Engineer: The target is a carboxyltransferase domain-containing protein from Verrucomicrobiota.

Target sequence: MMQWVPYGPHALLLRFAEGVGEEAFQRSRAIQAELDRHPPTGLVEYVPGFTTMLLRFSPENTVNVEELGRSLAGQFERLAHGKAPEAQLKQIPVVYDGDDLESLAEEKNLPVDELIRLHSEPTYKVYLLGFSPGFPYLGELHPRLHAPRRASPRTRVPAGSVAIGGEHTGIYSVDSPGGWRIIGRTPVKLFDPDQLAVQQSPKDLFFLIPGDRVRFVPTKG

Starting minibinder: PIWVKYFVQSVYQYSDKFNPEYHDNLKKIYKILYLEKGFPKSVHDKDELKELIDEIIEEYPELKDISDEEREDIIDIIYDGIFYNI

This is the structural model for those sequences.
């Protein structure tokens, strides 16, 4: 049975998967579609994570969140989740000249060209966008390349920096501070900051959206 | 806006301090930081972020009654999200 906990009187956290991956992503999509079609009474918003779903309810409803959690967990456990149509494959050119590339390779006891091969050969999925607008969390990164963030973040990482953080790889979408290990750079623009104030669909605002597939293509600078 | 919803998605995934009752205030503060305060370029440390968030709270009447605990947690959430989690 799907696990869940109350988050105070007006919210629930449901755990729909044990680990990050394609099955978790597809189960999340099925739950989101069901919530969109048949929202429970009082639902204000839902927030999908990698393996969990936060459901937030209006405090004006006298919803028993514990009873609702049991009911929804049962309902969502029984949801069918088939293959959704694949989103586009996006090929992203990368110059692998990042400031952390050589030190990460040494840390992992890998030749640099092997690190590049392990990073660039897989096809990734965009699981999430955030903390910065358009910043993609890409998985599944090869386990040999998993690495913790830097203890002391850089005060400025350029937009386009290709990086590894924890179990994910990603691309800095704006100039920002950051602690992910920088292995390369891309000229691809992930979004137009002038568009942040304008309401539009995710596809119009961001180059990468959740569900897209990504392949990195090593290139010469 | 969708880019603010994605931010909340990341916070909930990674932050120990997230409280669903902060949801509306967290989104509003994050949006104003990007649209009006030059974030993240305008911020080099946590004290500078605190100053910007305090400005936002004073400027927007709907935020004036935010508790000290919620204020500090929102500062930590945003700071850790931008400076520590990426």
């Amino acid at each position: 049975m799907m696990q869940w906990v109350p988050y105070g009187p007006h919210a629930l956290l449901l755990r729909f998967a044990e680990g990050v991956g394609e099955e978790a992503f597809q189960r999340s999509r099925a739950i989101q579609a069901e919530l969109d079609r048949h929202p429970p009474t009082g639902l204000v918003e839902y927030v999908p994570g990698f393996t969990t779903m936060l459901l937030r309810f209006s405090p004006e409803n006298t919803v028993n969140v514990e009873e609702l959690g049991r009911s929804l967990a049962g309902q969502f456990e029984r949801l069918a989740h088939g293959k959704a149509p694949e989103a586009q494959l996006k090929q992203i050119p990368v110059v692998y000249d990042g400031d952390d590339l050589e030190s990460l390779a040494e840390e992992k006891n890998l030749p640099v060209d092997e690190l590049i091969r392990l990073h660039s050969e897989p096809t990734y999925k965009v699981y999430l966008l955030g903390f910065s607008p358009g910043f993609p969390y890409l998985g599944e990164l090869h386990p040999r390349l998993h690495a913790p963030r830097r203890a002391s973040p850089r005060t400025r990482v350029p937009a386009g920096s290709v990086a590894i953080g924890g179990e994910h790889t990603g691309i800095y979408s704006v100039d920002s501070p950051g602690g992910w290990r920088i292995i390369g750079r891309t000229p691809v623009k992930l979004f137009d900051p002038d568009q942040l104030a304008v309401q539009q669909s995710p596809k119009d605002l961001f180059f990468l959206i959740p569900g897209d597939r990504v392949r990195f293509v090593p290139t010469k600078g | 806006p969708i880019w603010v919803k994605y931010f909340v998605q990341s916070v909930y995934q990674y932050s120990d301090k997230f409280n669903p009752e902060y949801h509306d205030n967290l989104k509003k503060i994050y949006k104003i930081l990007y649209l009006e305060k030059g974030f993240p370029k305008s911020v080099h440390d946590k004290d500078e972020l605190k100053e910007l968030i305090d400005e936002i709270i004073e400027e927007y009447p709907e935020l004036k009654d935010i508790s000290d605990e919620e204020r500090e947690d929102i500062i930590d959430i945003i700071y850790d999200g931008i400076f520590y989690n990426i």

Analyst: All structures and outcomes here are computed predictions, plausible but unconfirmed by measurement.

Engineer: Is Y6N, in the binder's first helix, good or bad for binding?

Analyst: Neither, by the prediction, so the starting design stays the parent, on which the next swap is made. Tyrosine lies against target L129, F206 and P210. The smaller asparagine reaches only L129, at little apparent cost.

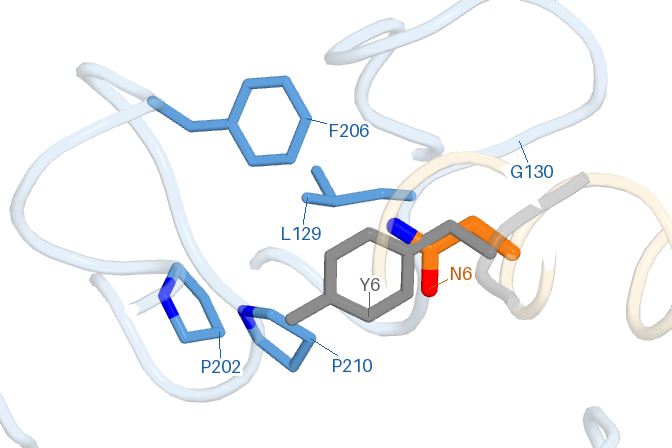
Y6N beside target L129, F206 and P210, with the old side chain gray, the new one orange and target residues blue. These views use one predicted model apiece and draw its polar contacts as dashes; the text counts only contacts that most of the models share.

Engineer: After the loop swap P40N, does the binder attach better?

Analyst: No, it is predicted to attach less well. Proline rests on target S176 and P177, whereas asparagine meets V174 instead. Proline's rigid ring may hold the loop in a shape that suits this surface.

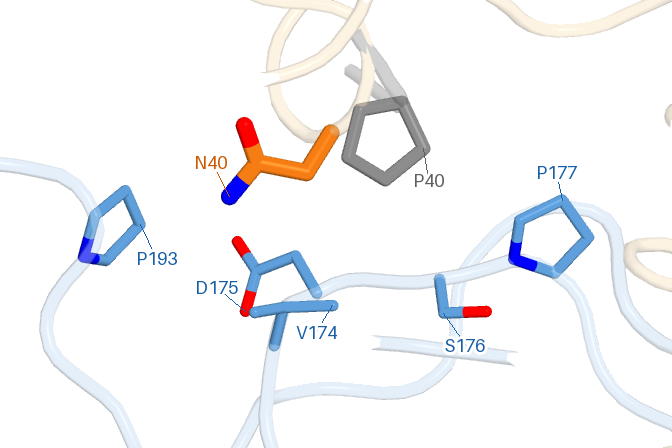
P40N near target V174, S176 and P177.

Engineer: Tell me plainly whether Y6I helps or harms binding.

Analyst: It harms predicted binding. Isoleucine keeps target L129 and F206 but misses P210. Further along the helix, binder Q9 loses its hydrogen bond to the backbone of target P48, and binder Y12 loses contact with that proline.

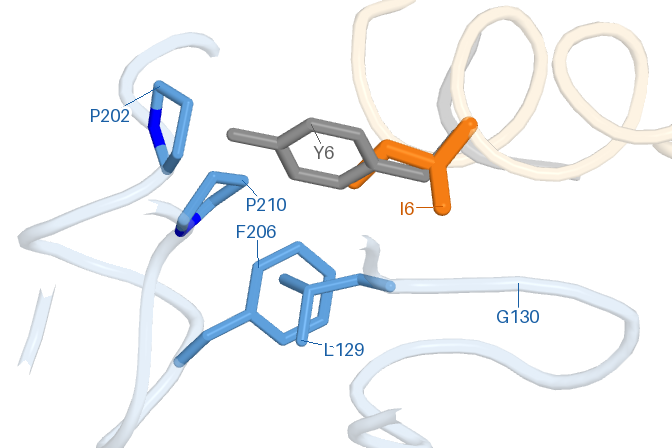
Y6I with target L129, F206 and P210.

Engineer: Does Y6L impair binding?

Analyst: Yes, modelled binding is impaired. Leucine touches only target L129, but so does the tolerated asparagine, so the local contacts don't explain the difference. Binder Y12 also loses target L13, P48 and G49, which may reflect a shifted helix.

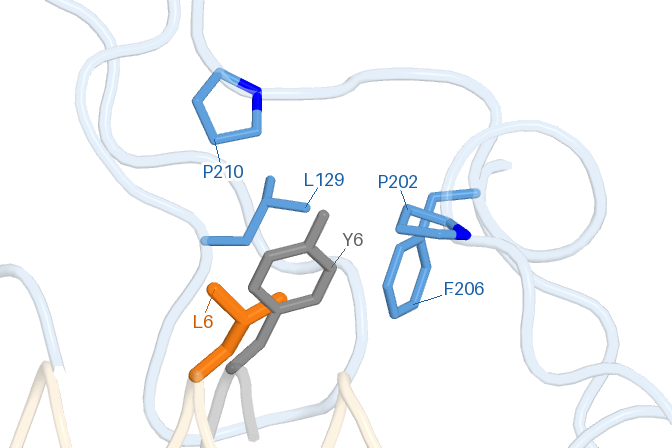
Y6L with target L129, F206 and P210.

Engineer: Classify the effect of S10M, also in helix 1, on affinity: enhancing, neutral or detrimental?

Analyst: Neutral, as computed. Methionine keeps serine's contacts with target G130 and F131 and adds F50, L128 and Y137. However, binder Y12 loses target P48 and G49 and its hydrogen bond to T52, perhaps cancelling the gain.

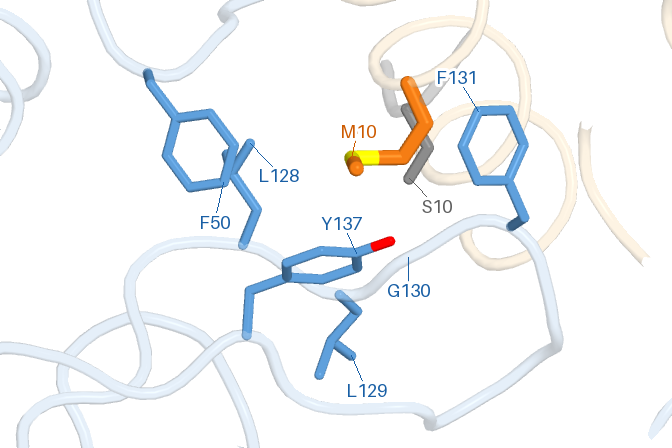
S10M among target F50, L128, F131 and Y137.

Engineer: Is I86T, at the binder's C-terminus, likely to be harmful?

Analyst: No, it is predicted to be beneficial, and this design becomes the parent. Threonine gives up target F131 but keeps F135 and Y172, along with main-chain hydrogen bonds to Y172, G179 and W180. Binder F83 gains a backbone hydrogen bond with target G179, and the backbone of binder N85 switches from target R149 to Y137. A smaller, more polar end residue may let the neighboring backbone settle better.

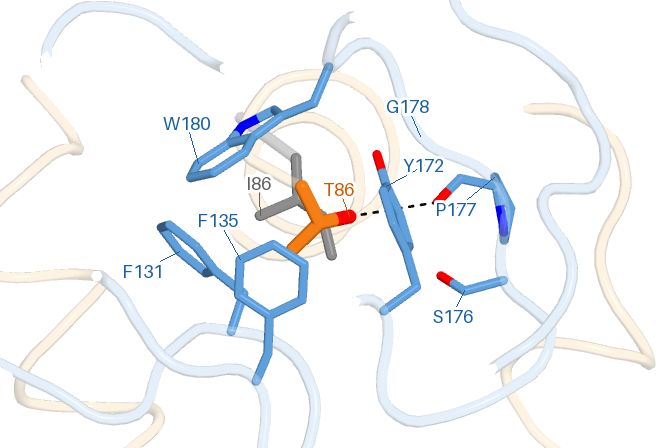
I86T among target F131, F135, Y172 and W180.

Engineer: On that new parent, is Y84G in helix 4 good or bad for binding?

Analyst: Bad, the prediction says. Tyrosine leans on target P153 and hydrogen-bonds through its backbone to R149, while glycine only grazes R149. Binder F83 also loses target P153 and its bond to G179. Glycine probably both removes packing and loosens the helix end.

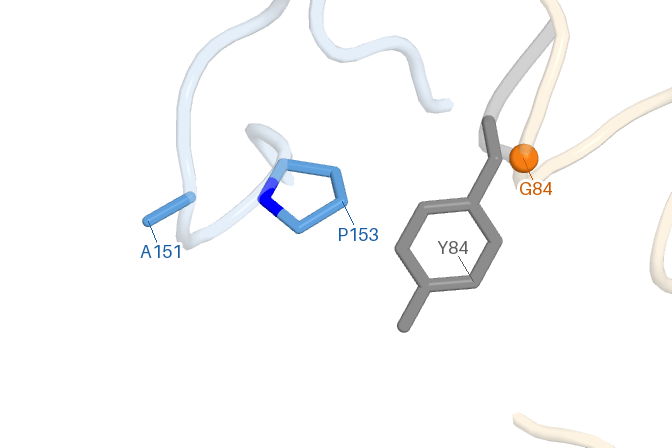
Y84G beside target A151 and P153.

Engineer: Does the binder attach better after W3F, near the start of helix 1?

Analyst: No, weaker attachment is expected. Tryptophan sits among target P133, L196, L205 and F206 and hydrogen-bonds to the L196 backbone. Phenylalanine, smaller and without a ring NH, loses both L205 and that bond.

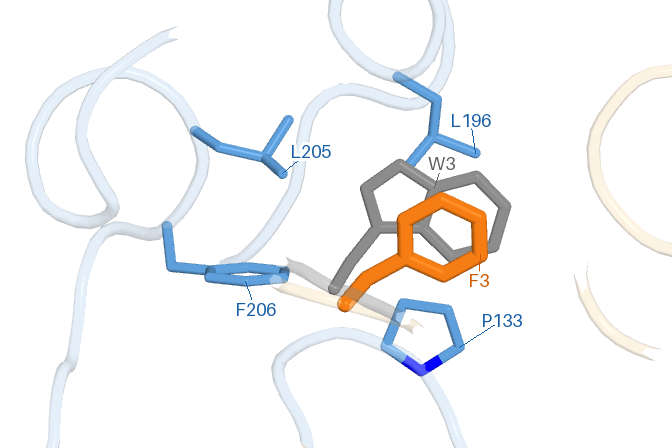
W3F among target P133, L196, L205 and F206.

Engineer: Plainly, does W3V help or harm?

Analyst: It harms computed binding. Valine keeps target P133 and F206 and picks up F191, but loses L196, L205 and the hydrogen bond. Both trials suggest that hydrophobicity alone cannot replace tryptophan's reach and hydrogen-bond donor.

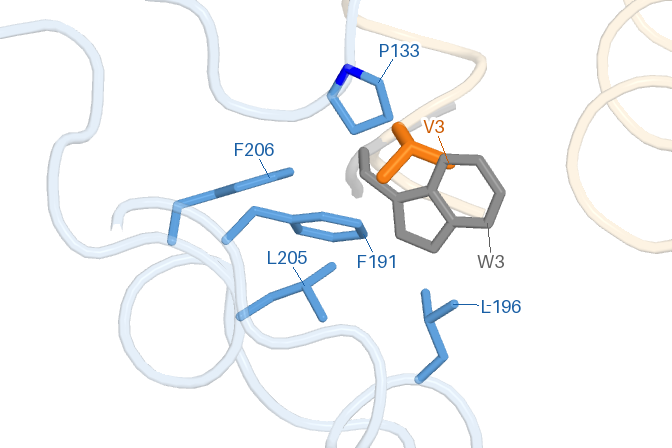
W3V among target P133, F191, L196 and F206.

Engineer: Does I82M, in helix 4, impair binding?

Analyst: Yes, according to the prediction. Isoleucine spans target F131, S132 and P177, while methionine retains only P177, and binder F83 loses its bond to target G179. The compact, branched side chain seems to fit better than a flexible one.

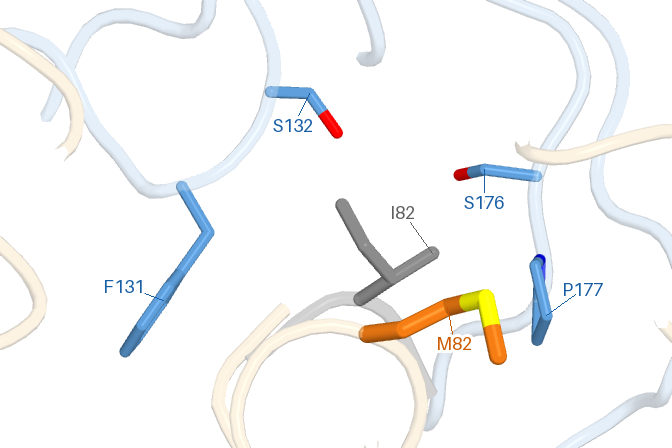
I82M near target F131, S132 and P177.

Engineer: Next door, is F83V enhancing, neutral or detrimental for affinity?

Analyst: Detrimental in the model. Valine still contacts target P153 and P177, but its backbone bonds to R149 instead of G179, and binder P40 loses target P177. An aromatic ring may cover these prolines better, and valine is also less suited to a helix.

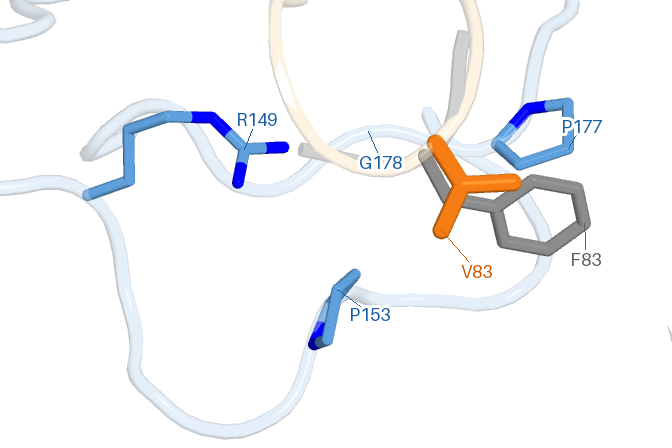
F83V with target R149, P153 and P177.

Engineer: Is Q9G, in helix 1, likely to hurt binding?

Analyst: No, it is predicted to be neutral, and the parent stays. Glutamine contacts target P48 and L128 and bonds to the P48 backbone; glycine merely brushes V47, P48 and G49. New hydrogen bonds from binder K5 and Q13 to the backbones of target Y46 and T51, respectively, may compensate.

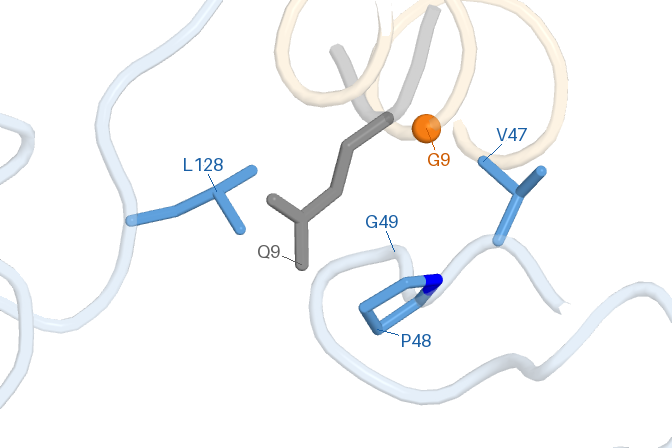
Q9G near target V47, P48, G49 and L128.

Engineer: Good or bad for binding: Q13R, a helical turn further on?

Analyst: Bad, with a large predicted loss. Glutamine fits against target G49, F50 and L128 and hydrogen-bonds to the F50 backbone. Arginine still touches F50 but loses the rest. Binder Y14 also leaves target F50, and binder W3 leaves target L196. The longer, charged side chain may fit poorly enough to disturb the whole helix.

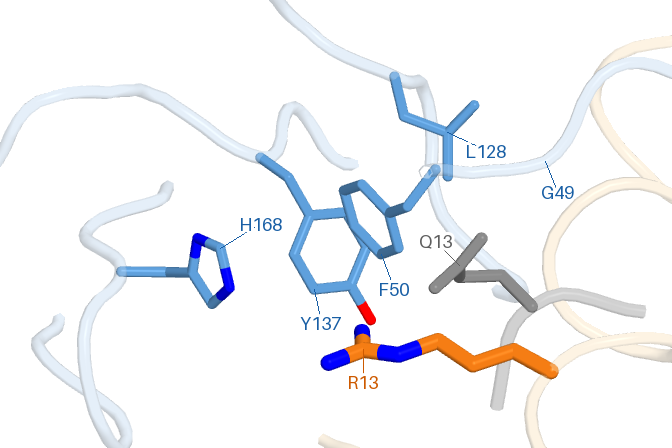
Q13R among target G49, F50 and L128.

Engineer: With L35R in helix 2, does the binder attach better than before?

Analyst: No, less well, as modelled. Leucine makes nonpolar contact with target L196 and A197. Arginine trades that for a hydrogen bond to the L196 backbone, while binder W3 loses its own bond there, suggesting competition. A salt bridge gained between binder K41 and target D175 doesn't rescue it.

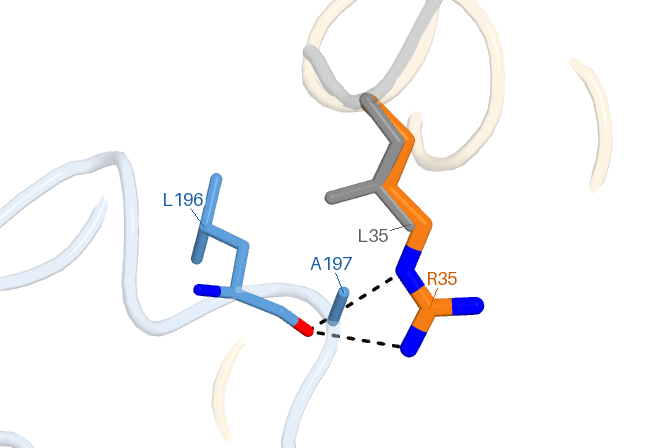
L35R beside target L196 and A197.

Engineer: Tell me whether G81W, in helix 4, helps or harms.

Analyst: It harms predicted binding severely. Glycine scarcely reaches target F131. Tryptophan presses against it, but binder F7, S10 and Y14 all lose their contact with it. The bulky ring probably crowds helix 1 away from this target residue.

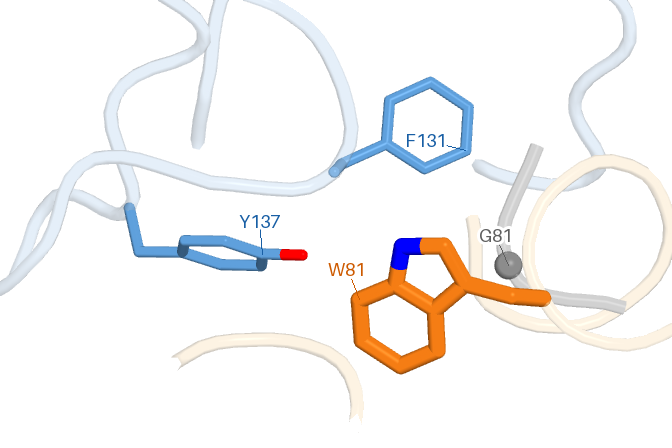
G81W beside target F131 and Y137.

Engineer: Does H23Y, in helix 2, impair binding?

Analyst: No, it improves predicted binding and joins I86T in the parent. Histidine hydrogen-bonds to target E45 and R56. Tyrosine drops those bonds, stays against R56 and reaches V47. Binder Y14 also gains target L128, and binder F18 gains target Y7. Broader packing may be worth more here than polar bonds that water can replace.

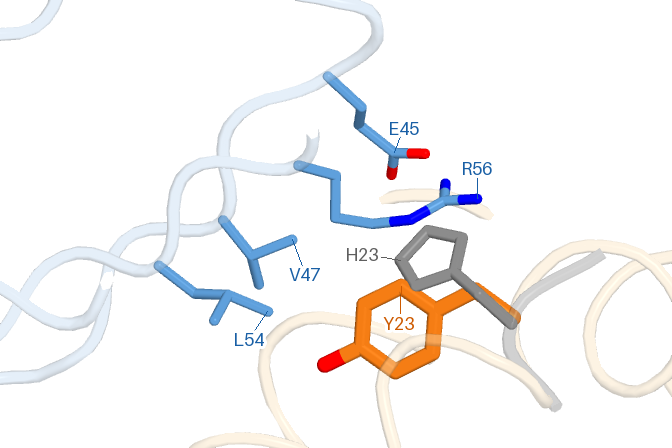
H23Y among target E45, V47 and R56.

Engineer: How would you classify the loop swap K41A: enhancing, neutral or detrimental?

Analyst: Detrimental to computed affinity. Lysine lies along target D175, which alanine hardly reaches. The parent shows no salt bridge there, though a positive charge near the aspartate may still help. Binder F83 also loses its bond to target G179.

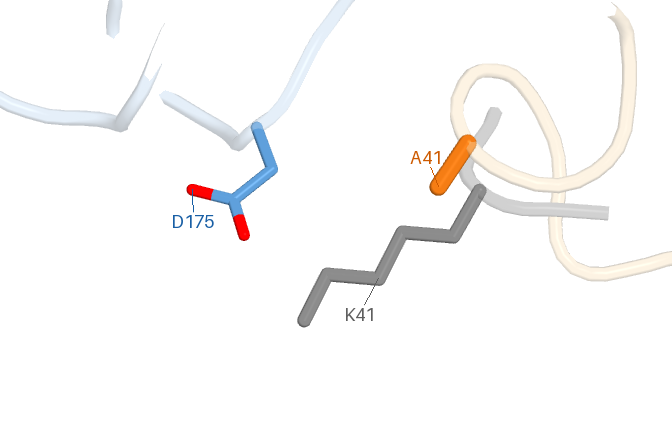
K41A beside target D175.

Engineer: Which design comes out best overall?

Analyst: The one carrying H23Y/I86T. It is predicted to bind better than the start, with a confidently modelled interface.

Final sequence: PIWVKYFVQSVYQYSDKFNPEYYDNLKKIYKILYLEKGFPKSVHDKDELKELIDEIIEEYPELKDISDEEREDIIDIIYDGIFYNT

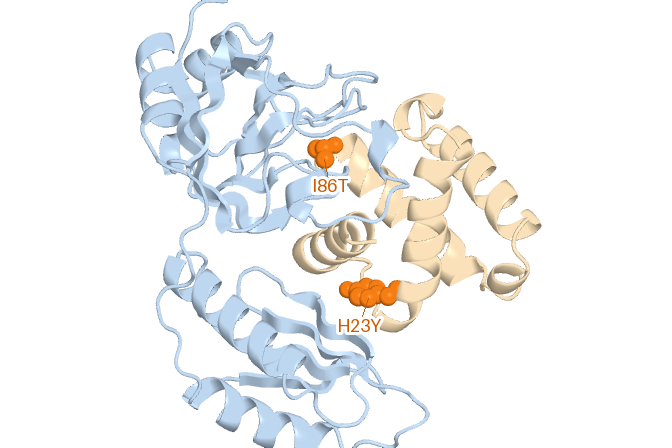
The final complex, with the target pale blue, the binder pale orange and the H23Y/I86T side chains as orange spheres.

Engineer: What does this target want from a binder?

Analyst: In helix 1, the predictions favor tryptophan at binder position 3 and glutamine at 13, each combining packing with a hydrogen bond to the target backbone. In helix 2, they favor tyrosine at 23, against target V47 and R56, and nonpolar leucine at 35. The binder's following loop does better keeping P40 and K41.

Near the C-terminus, they favor glycine at 81, branched isoleucine at 82, aromatic rings at 83 and 84 against the target's prolines, and small, polar threonine at 86, with the backbone bonded to target G179 and W180.

Above all, they argue against arginine at binder position 13 and bulk at 81, where target F131 seems to need room to meet helix 1. Position 6 tolerates asparagine but fares worse with isoleucine or leucine, while Q9G and S10M make little difference. An added contact is worth judging alongside whatever the rest of the interface gives up.